Designing a minibinder against a Bacteroides thetaiotaomicron regulator

The surface this binder covers is a patch of helices and loops, where hydrophobic side chains lie among acidic and polar ones. It belongs to a putative transcriptional regulator from Bacteroides thetaiotaomicron.

Target sequence: MKDSTLQKLIDDLQQAVHTFFCTIDTGYVYPDEISGINHDIYSQINKLYDRQEEVMTTDQEAALCLALLMGYSVSMYANPEDEEKRKSVLVHSHRVLNSLPSSSLKHQLQDQLLKME

Starting binder, 64 residues: SKLTEKEKEEELQEIIEGMEDYIEEIKERAEEEGDPDREISPEDMEKLMLILFYGLIRLERLNQ

Structure prediction before any mutation:
């Protein structure tokens, strides 16, 4: 039996963020489309965040952190709870980064953290 | 930075104009529905804020 559900959530969130950037780079997005994109990414962030304890390996943990940071970087949220979740993921990401060997994944996580200051 | 200060100002103005256009659409909808004095709904306010937020993200990407 495969545990594709967690990995699928990781991959889907990264893909949603890439699709978001492709969309806004074309220069125009209708308000209802923007709202739909924001709600979709926010939903995916929360689904993945709520299952972060299911990670099985350090690589999956890093990929999960990367996906969450990517999602937070393009999601509008207004309440303090979401900001605390974002901060928690930033702290978690820094810890994971320290344990990763040199790899493409490590570089991607480093780059994402730099974009978020 | 890839953009001049004038170019950044022009992009910001485009974002503001998009928000203003959407506000006008909200007002037109309220008039058509017989409630011209109704306040902007939370849903429409969210869409306005998203226009601004995504516009600013796009501007930052153009400036890189």
């Amino acid at each position: 039996m495969k545990d594709s559900t967690l990995q699928k959530l990781i991959d889907d969130l990264q893909q949603a963020v890439h699709t978001f950037f492709c969309t806004i780079d074309t220069g125009y997005v209708y308000p209802d489309e923007i709202s739909g994109i924001n709600h979709d990414i926010y939903s995916q962030i929360n689904k993945l965040y709520d299952r972060q304890e299911e990670v099985m390996t350090t690589d999956q943990e890093a990929a999960l952190c990367l996906a969450l940071l990517m999602g937070y970087s393009v999601s509008m949220y207004a309440n303090p709870e979401d900001e605390e979740k974002r901060k928690s993921v930033l702290v978690h990401s820094h810890r994971v980064l320290n344990s990763l060997p040199s790899s493409s994944l490590k570089h991607q996580l480093q780059d994402q953290l730099l974009k978020m200051e | 930075s890839k953009l001049t200060e004038k170019e950044k100002e022009e992009e910001l103005q485009e974002i503001i104009e998009g928000m203003e256009d959407y506000i006008e659409e909200i007002k037109e909808r309220a008039e058509e529905e017989g409630d011209p004095d109704r306040e902007i709904s939370p849903e429409d306010m969210e869409k306005l804020m998203l226009i601004l937020f995504y516009g600013l993200i796009r501007l930052e990407r153009l400036n890189q």

The binder's second helix makes most of the contact, running from target H39 and M76 across I34 to F20 and F21. Each trial makes substitutions in the incumbent, the best design so far. All structures and binding effects here are computed, and none has been measured.

1. Does E46Q+L50Y+R58M+R61N cost any binding? Along the second helix, E46 hydrogen-bonds to target H39, and L50 nestles among target I34, S35, N38 and M76. R58 bonds to the backbone of target I24, and R61 forms a salt bridge with target D25. Yes, predicted binding falls sharply, and the starting design stays. No reliable bound structure emerges, but crowding by tyrosine and lost polar pairings are plausible causes.

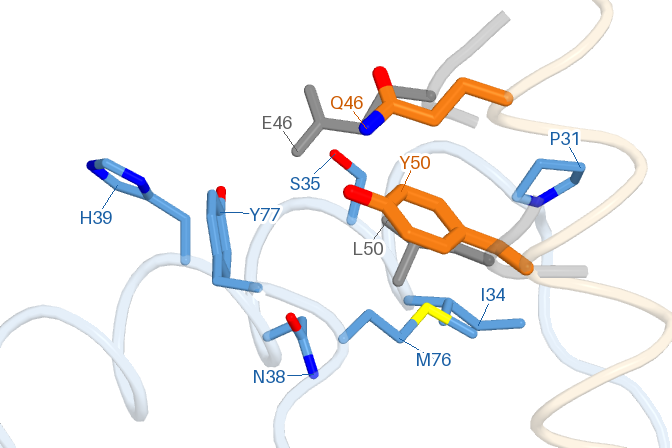
L50Y and E46Q near target I34, N38, H39 and M76, with old side chains gray, new ones orange and target residues blue. Dashes in these pictures mark polar contacts in a single prediction; some don't hold up in repeat predictions, and the text doesn't count them.

2. Does I51A+Y54H weaken or strengthen binding? Midway along that helix, I51 rests on target P31, while Y54 meets target F20, I24 and I34 and bonds to the backbone of N38. The pair weakens predicted binding and is dropped. The binder's placement is uncertain, though both substitutions remove hydrophobic surface that may matter.

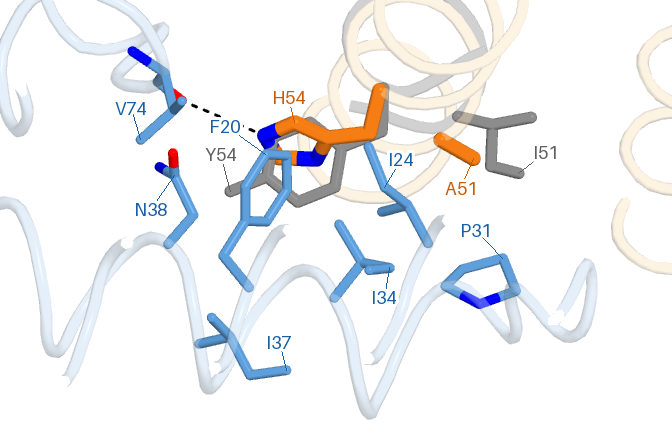
Y54H and I51A near target F20, I24, P31 and I34.

3. How would binding shift with G18N+M49K? G18, in the first helix, has no lasting target contact, and M49, in the second, leans on target M76. Binding is predicted to strengthen, making this the incumbent. N18 makes no steady contact either, and K49 still leans on M76, so the contacts do not explain the gain.

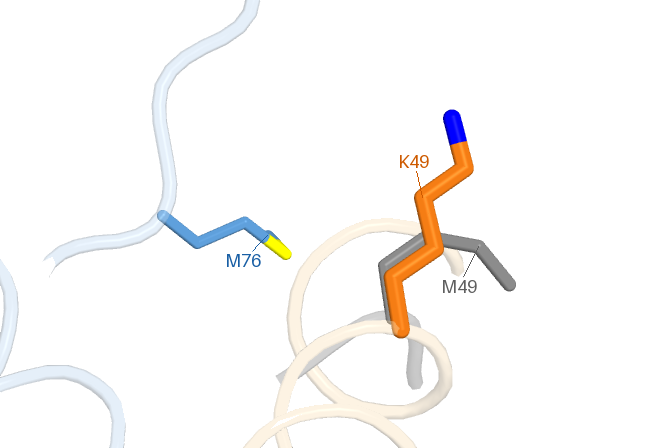
M49K beside target M76.

4. True or false: E32A+E39D costs the binder some binding? Neither E32 in the first helix nor E39 in the connecting loop steadily touches the target. False; predicted binding is about the same, and the incumbent stays. The new residues also make no lasting contact, which probably explains the indifference.

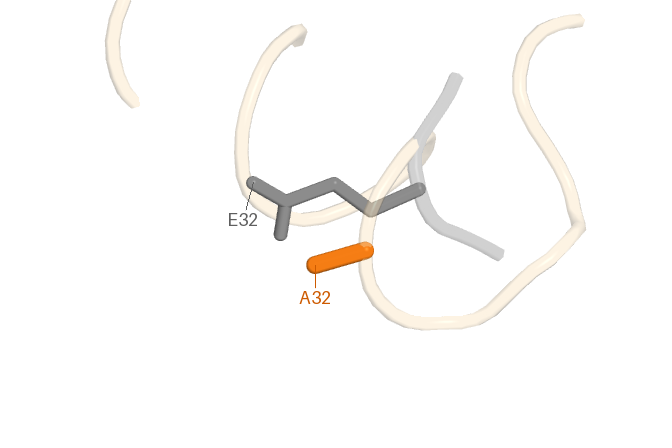
E32A, with no target residue near enough to draw.

5. Is F53K+Y54W tolerated without loss of affinity? In the second helix, F53 lies against target V74, S75 and M76, and Y54 against target F20, I24 and I34. No, predicted affinity drops steeply, and the pair is discarded. The modeled complex is unreliable, but lysine may put a charge on a largely nonpolar surface, and tryptophan may fit poorly beside it.

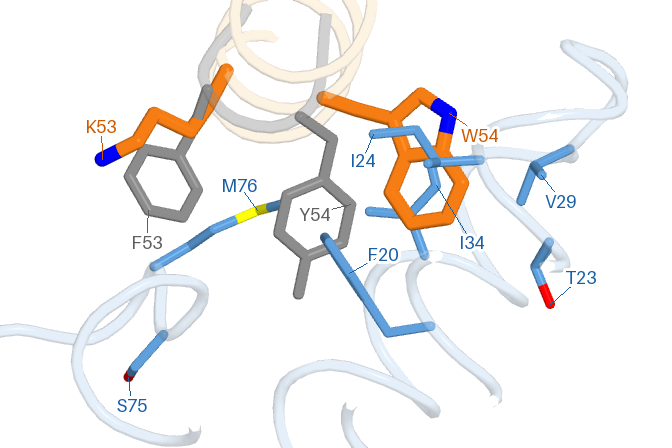
Y54W and F53K near target F20, I24, I34 and M76.

6. Is K49P+F53I+Y54R+E60H bad news for binding? K49 touches target M76, F53 and Y54 cover their hydrophobic patches, and E60 grazes target K115. Yes, predicted binding suffers badly, and the incumbent stands. With no dependable structure, the suspects include a helix-breaking proline and a charged arginine facing nonpolar residues.

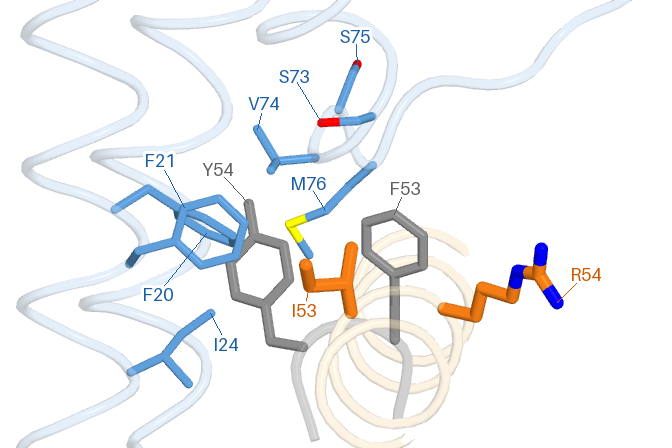
F53I and Y54R near target F20, I24, V74 and M76.

7. Does L50K+Y54F+R61H+Q64A cost anything in binding? L50 and Y54 both touch target I34, R61 pairs with target D25, and the terminal Q64 brushes target K115. Yes, the predicted cost is large, and none is kept. K50 hydrogen-bonds to target S35 but leaves I34 and N38, while F54 gains target V29, S35 and N38 but leaves I24. H61 keeps target F21 without the salt bridge, and A64 has no steady partner. Poorer packing at position 50 and the missing charge pair may both contribute.

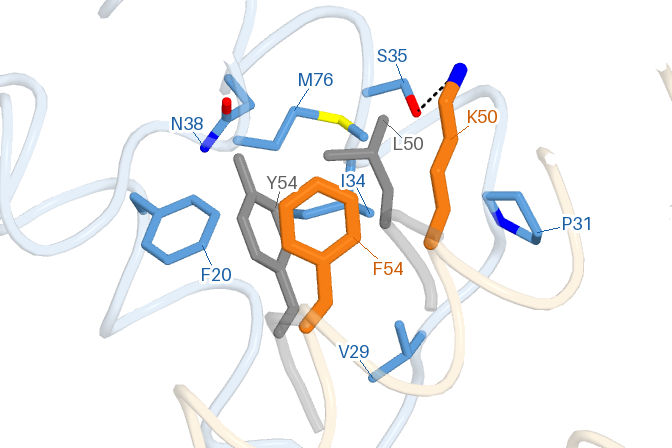
Y54F and L50K near target F20, V29, I34 and S35.

8. Does Y22F+E60L strengthen or weaken binding? Y22 reaches from the first helix to target P31, and E60 only skims target K115. The pair weakens modeled binding and is set aside. F22 still meets P31, while L60 has no steady contact. Losing a mild attraction to K115 or the tyrosine hydroxyl could matter, but the contacts say little.

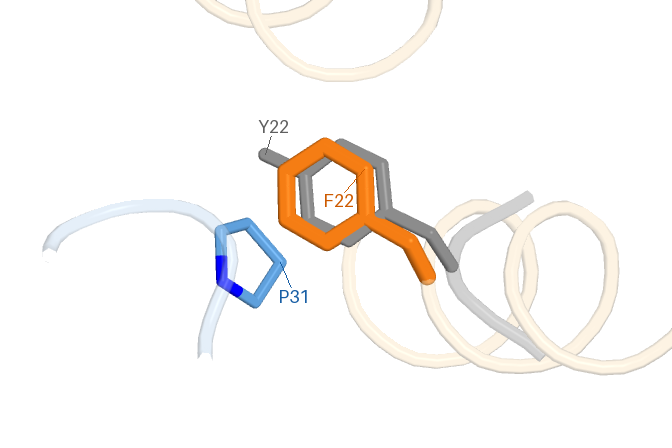
Y22F beside target P31.

9. How would binding change with K47N+F53S? K47 lies along target P31 and S35 and forms a salt bridge with D32, while F53 covers target V74 through M76. Binding is expected to weaken greatly, so the incumbent remains. The binder cannot be placed with confidence. Both replacements are shorter and neutral, and probably sacrifice the charge pair and the ring's packing.

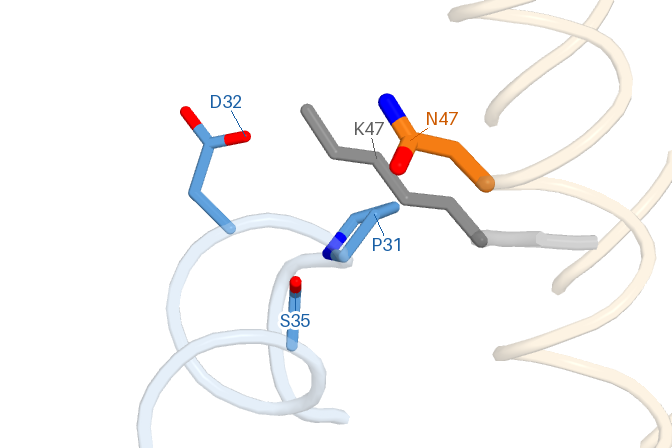
K47N near target P31, D32 and S35.

10. True or false: E46A+Y54W gives up some binding? E46 bonds to target H39, and Y54 sits on target F20, I24 and I34. True; predicted binding falls, and the pair is dropped. A46 loses the hydrogen bond, while W54 keeps its partners and adds target V29 and I37. The extra contact apparently fails to offset that loss, or the larger ring is itself a burden.

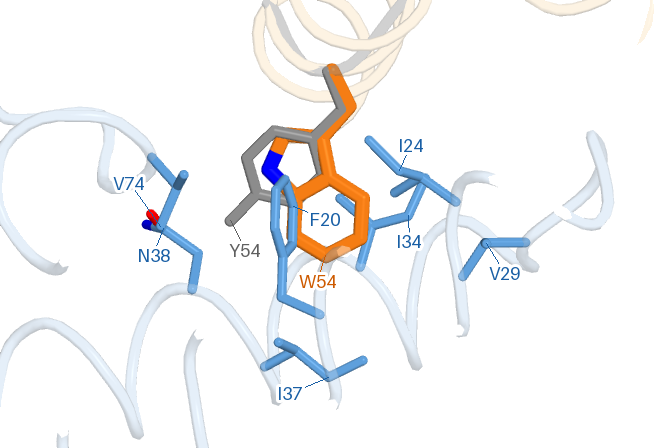
Y54W near target F20, I24, V29, I34 and I37.

11. Can the binder take E43D+Y54T without losing affinity? E43, early in the second helix, has no steady contact, while Y54 occupies the target's F20, I24 and I34 patch. Yes, predicted affinity even improves, giving a new incumbent. D43 has no steady partner, T54 keeps the same patch, and binder E46 now touches target M76 and bonds to Y77. A compact threonine may let the helix settle better, though neither substitution is tested alone.

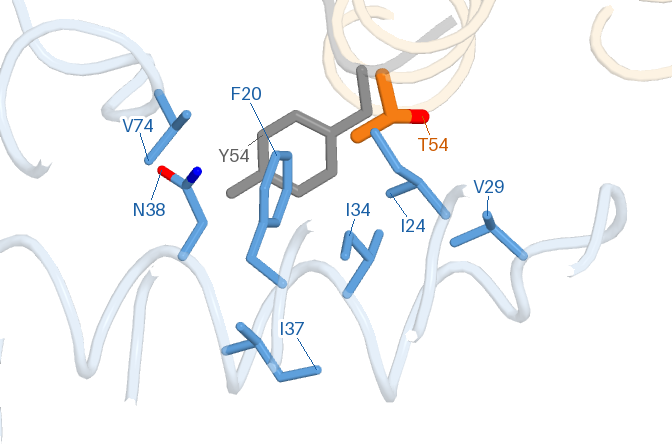
Y54T near target F20, I24 and I34.

12. Does E14K+E32A spell trouble for binding? In the first helix, E14 brushes target G27, and E32 has no lasting contact. No, predicted binding hardly moves, and the incumbent stays. Neither new residue steadily touches the target, suggesting that the G27 contact is worth little.

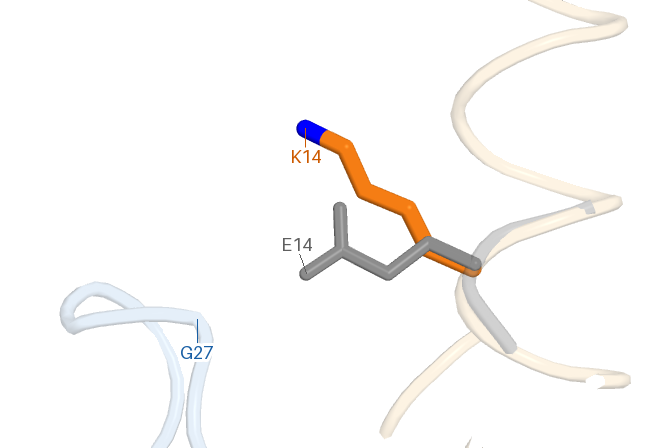
E14K near target G27.

13. Does E14K+F53K carry a cost in binding? E14 grazes target G27, and F53 spans target V74, S75 and M76. Yes, the predicted loss is severe, and the pair is rejected. K14 has no steady contact, K53 keeps only M76, and binder E46 loses target M76 and Y77. Since E14K looks harmless in the previous trial, replacing the phenylalanine is the likely cause.

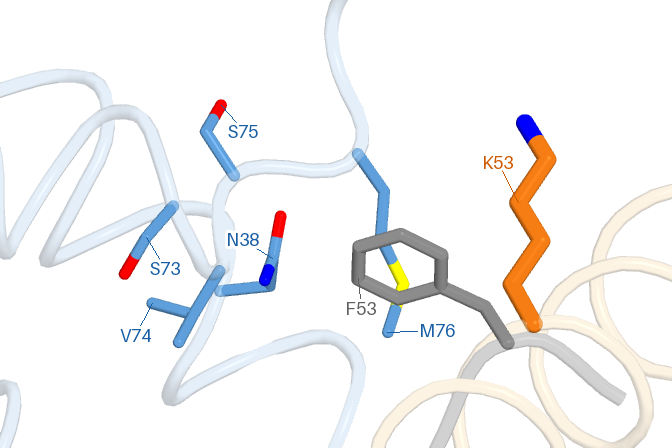
F53K near target V74, S75 and M76.

14. Does E14K+L59I weaken or strengthen binding? E14 lightly touches target G27, and L59, late in the second helix, has no steady partner. Neither; predicted binding is about level, and the incumbent holds. K14 and I59 make no lasting contact, which probably accounts for the flat result.

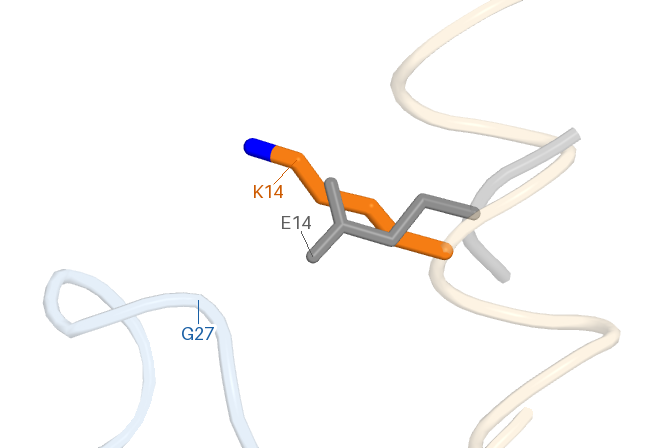
E14K beside target G27.

15. How would binding respond to K47R+F53G? K47 meets target P31, D32 and S35, and F53 lies over target V74 through M76. It is predicted to weaken drastically, so neither is kept. R47 retains P31 and the D32 salt bridge, but G53 scarcely reaches M76, and binder E46 again loses target M76 and Y77. The missing ring is the likelier culprit, and glycine may also loosen the helix.

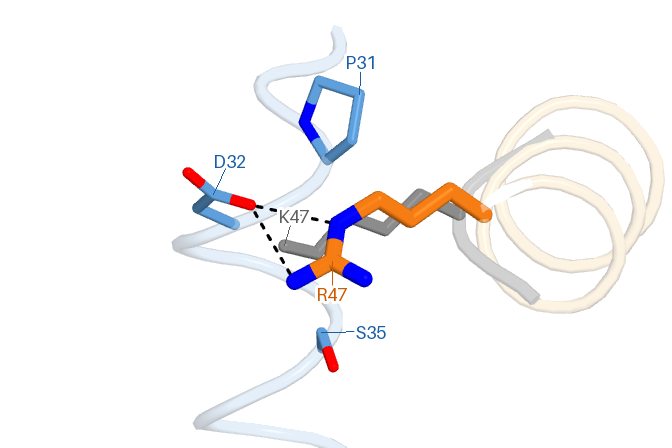
K47R near target P31, D32 and S35.

16. True or false: K8I+E14K+E32A+L59I costs some binding? K8, early in the first helix, has no steady target contact, nor do E32 and L59, while E14 grazes target G27. False; predicted binding rises greatly, and all four are kept. Of the new residues, only K14 contacts the target, still faintly. Elsewhere, binder N18 now rests on target V29 and bonds to its backbone, binder D21 bonds to target Y28, and binder I57 leaves target I24. The first helix may have settled closer, for reasons the contacts leave open. K8I is the only newcomer, but it may depend on the others.

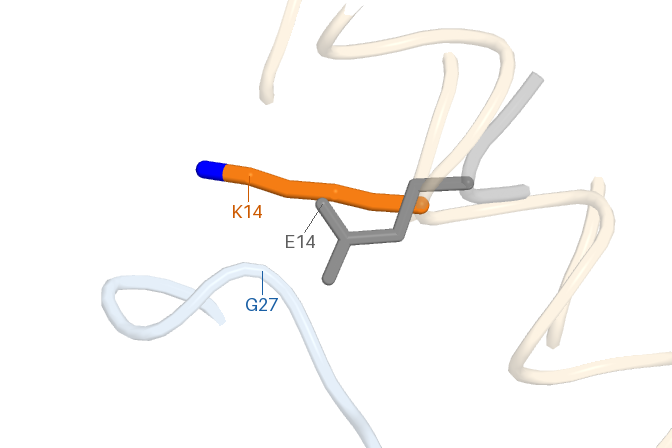
E14K with target G27.

That last design is the best overall, with far stronger predicted binding than the start. It carries K8I+E14K+G18N+E32A+E43D+M49K+Y54T+L59I.

Final sequence: SKLTEKEIEEELQKIIENMEDYIEEIKERAEAEGDPDREISPDDMEKLKLILFTGLIRIERLNQ

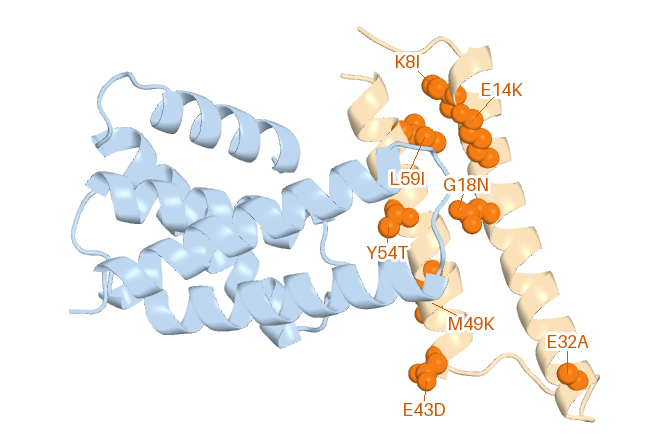
The final complex, with the target pale blue, the binder pale orange and side chains that differ from the start as orange spheres.

The predictions favor a helix with a largely nonpolar face: L50 against target I34 and M76, I51 against V29 and P31, F53 across V74 through M76, and I57 against F20 and V74. The case for phenylalanine at 53 is strongest, since every design replacing it fares far worse. At 54, compact threonine is enough to reach target F20, I24 and I34. Designs with histidine, arginine, phenylalanine or tryptophan there all lose ground, though always alongside other substitutions.

Around that face, the models favor polar partners: binder E46 for target H39 and Y77, a positive residue at 47 for target D32, and binder R58 for the target backbone at I24 and D25. From the first helix, N18 and D21 extend the interface to target V29 and Y28, and Y22 covers target P31. Substitutions outside the interface are worth exploring in combination. The changes to avoid, as far as these grouped trials show, are charges in the nonpolar face, a bulky ring at 50, proline or glycine in the binding helix, and above all the loss of F53.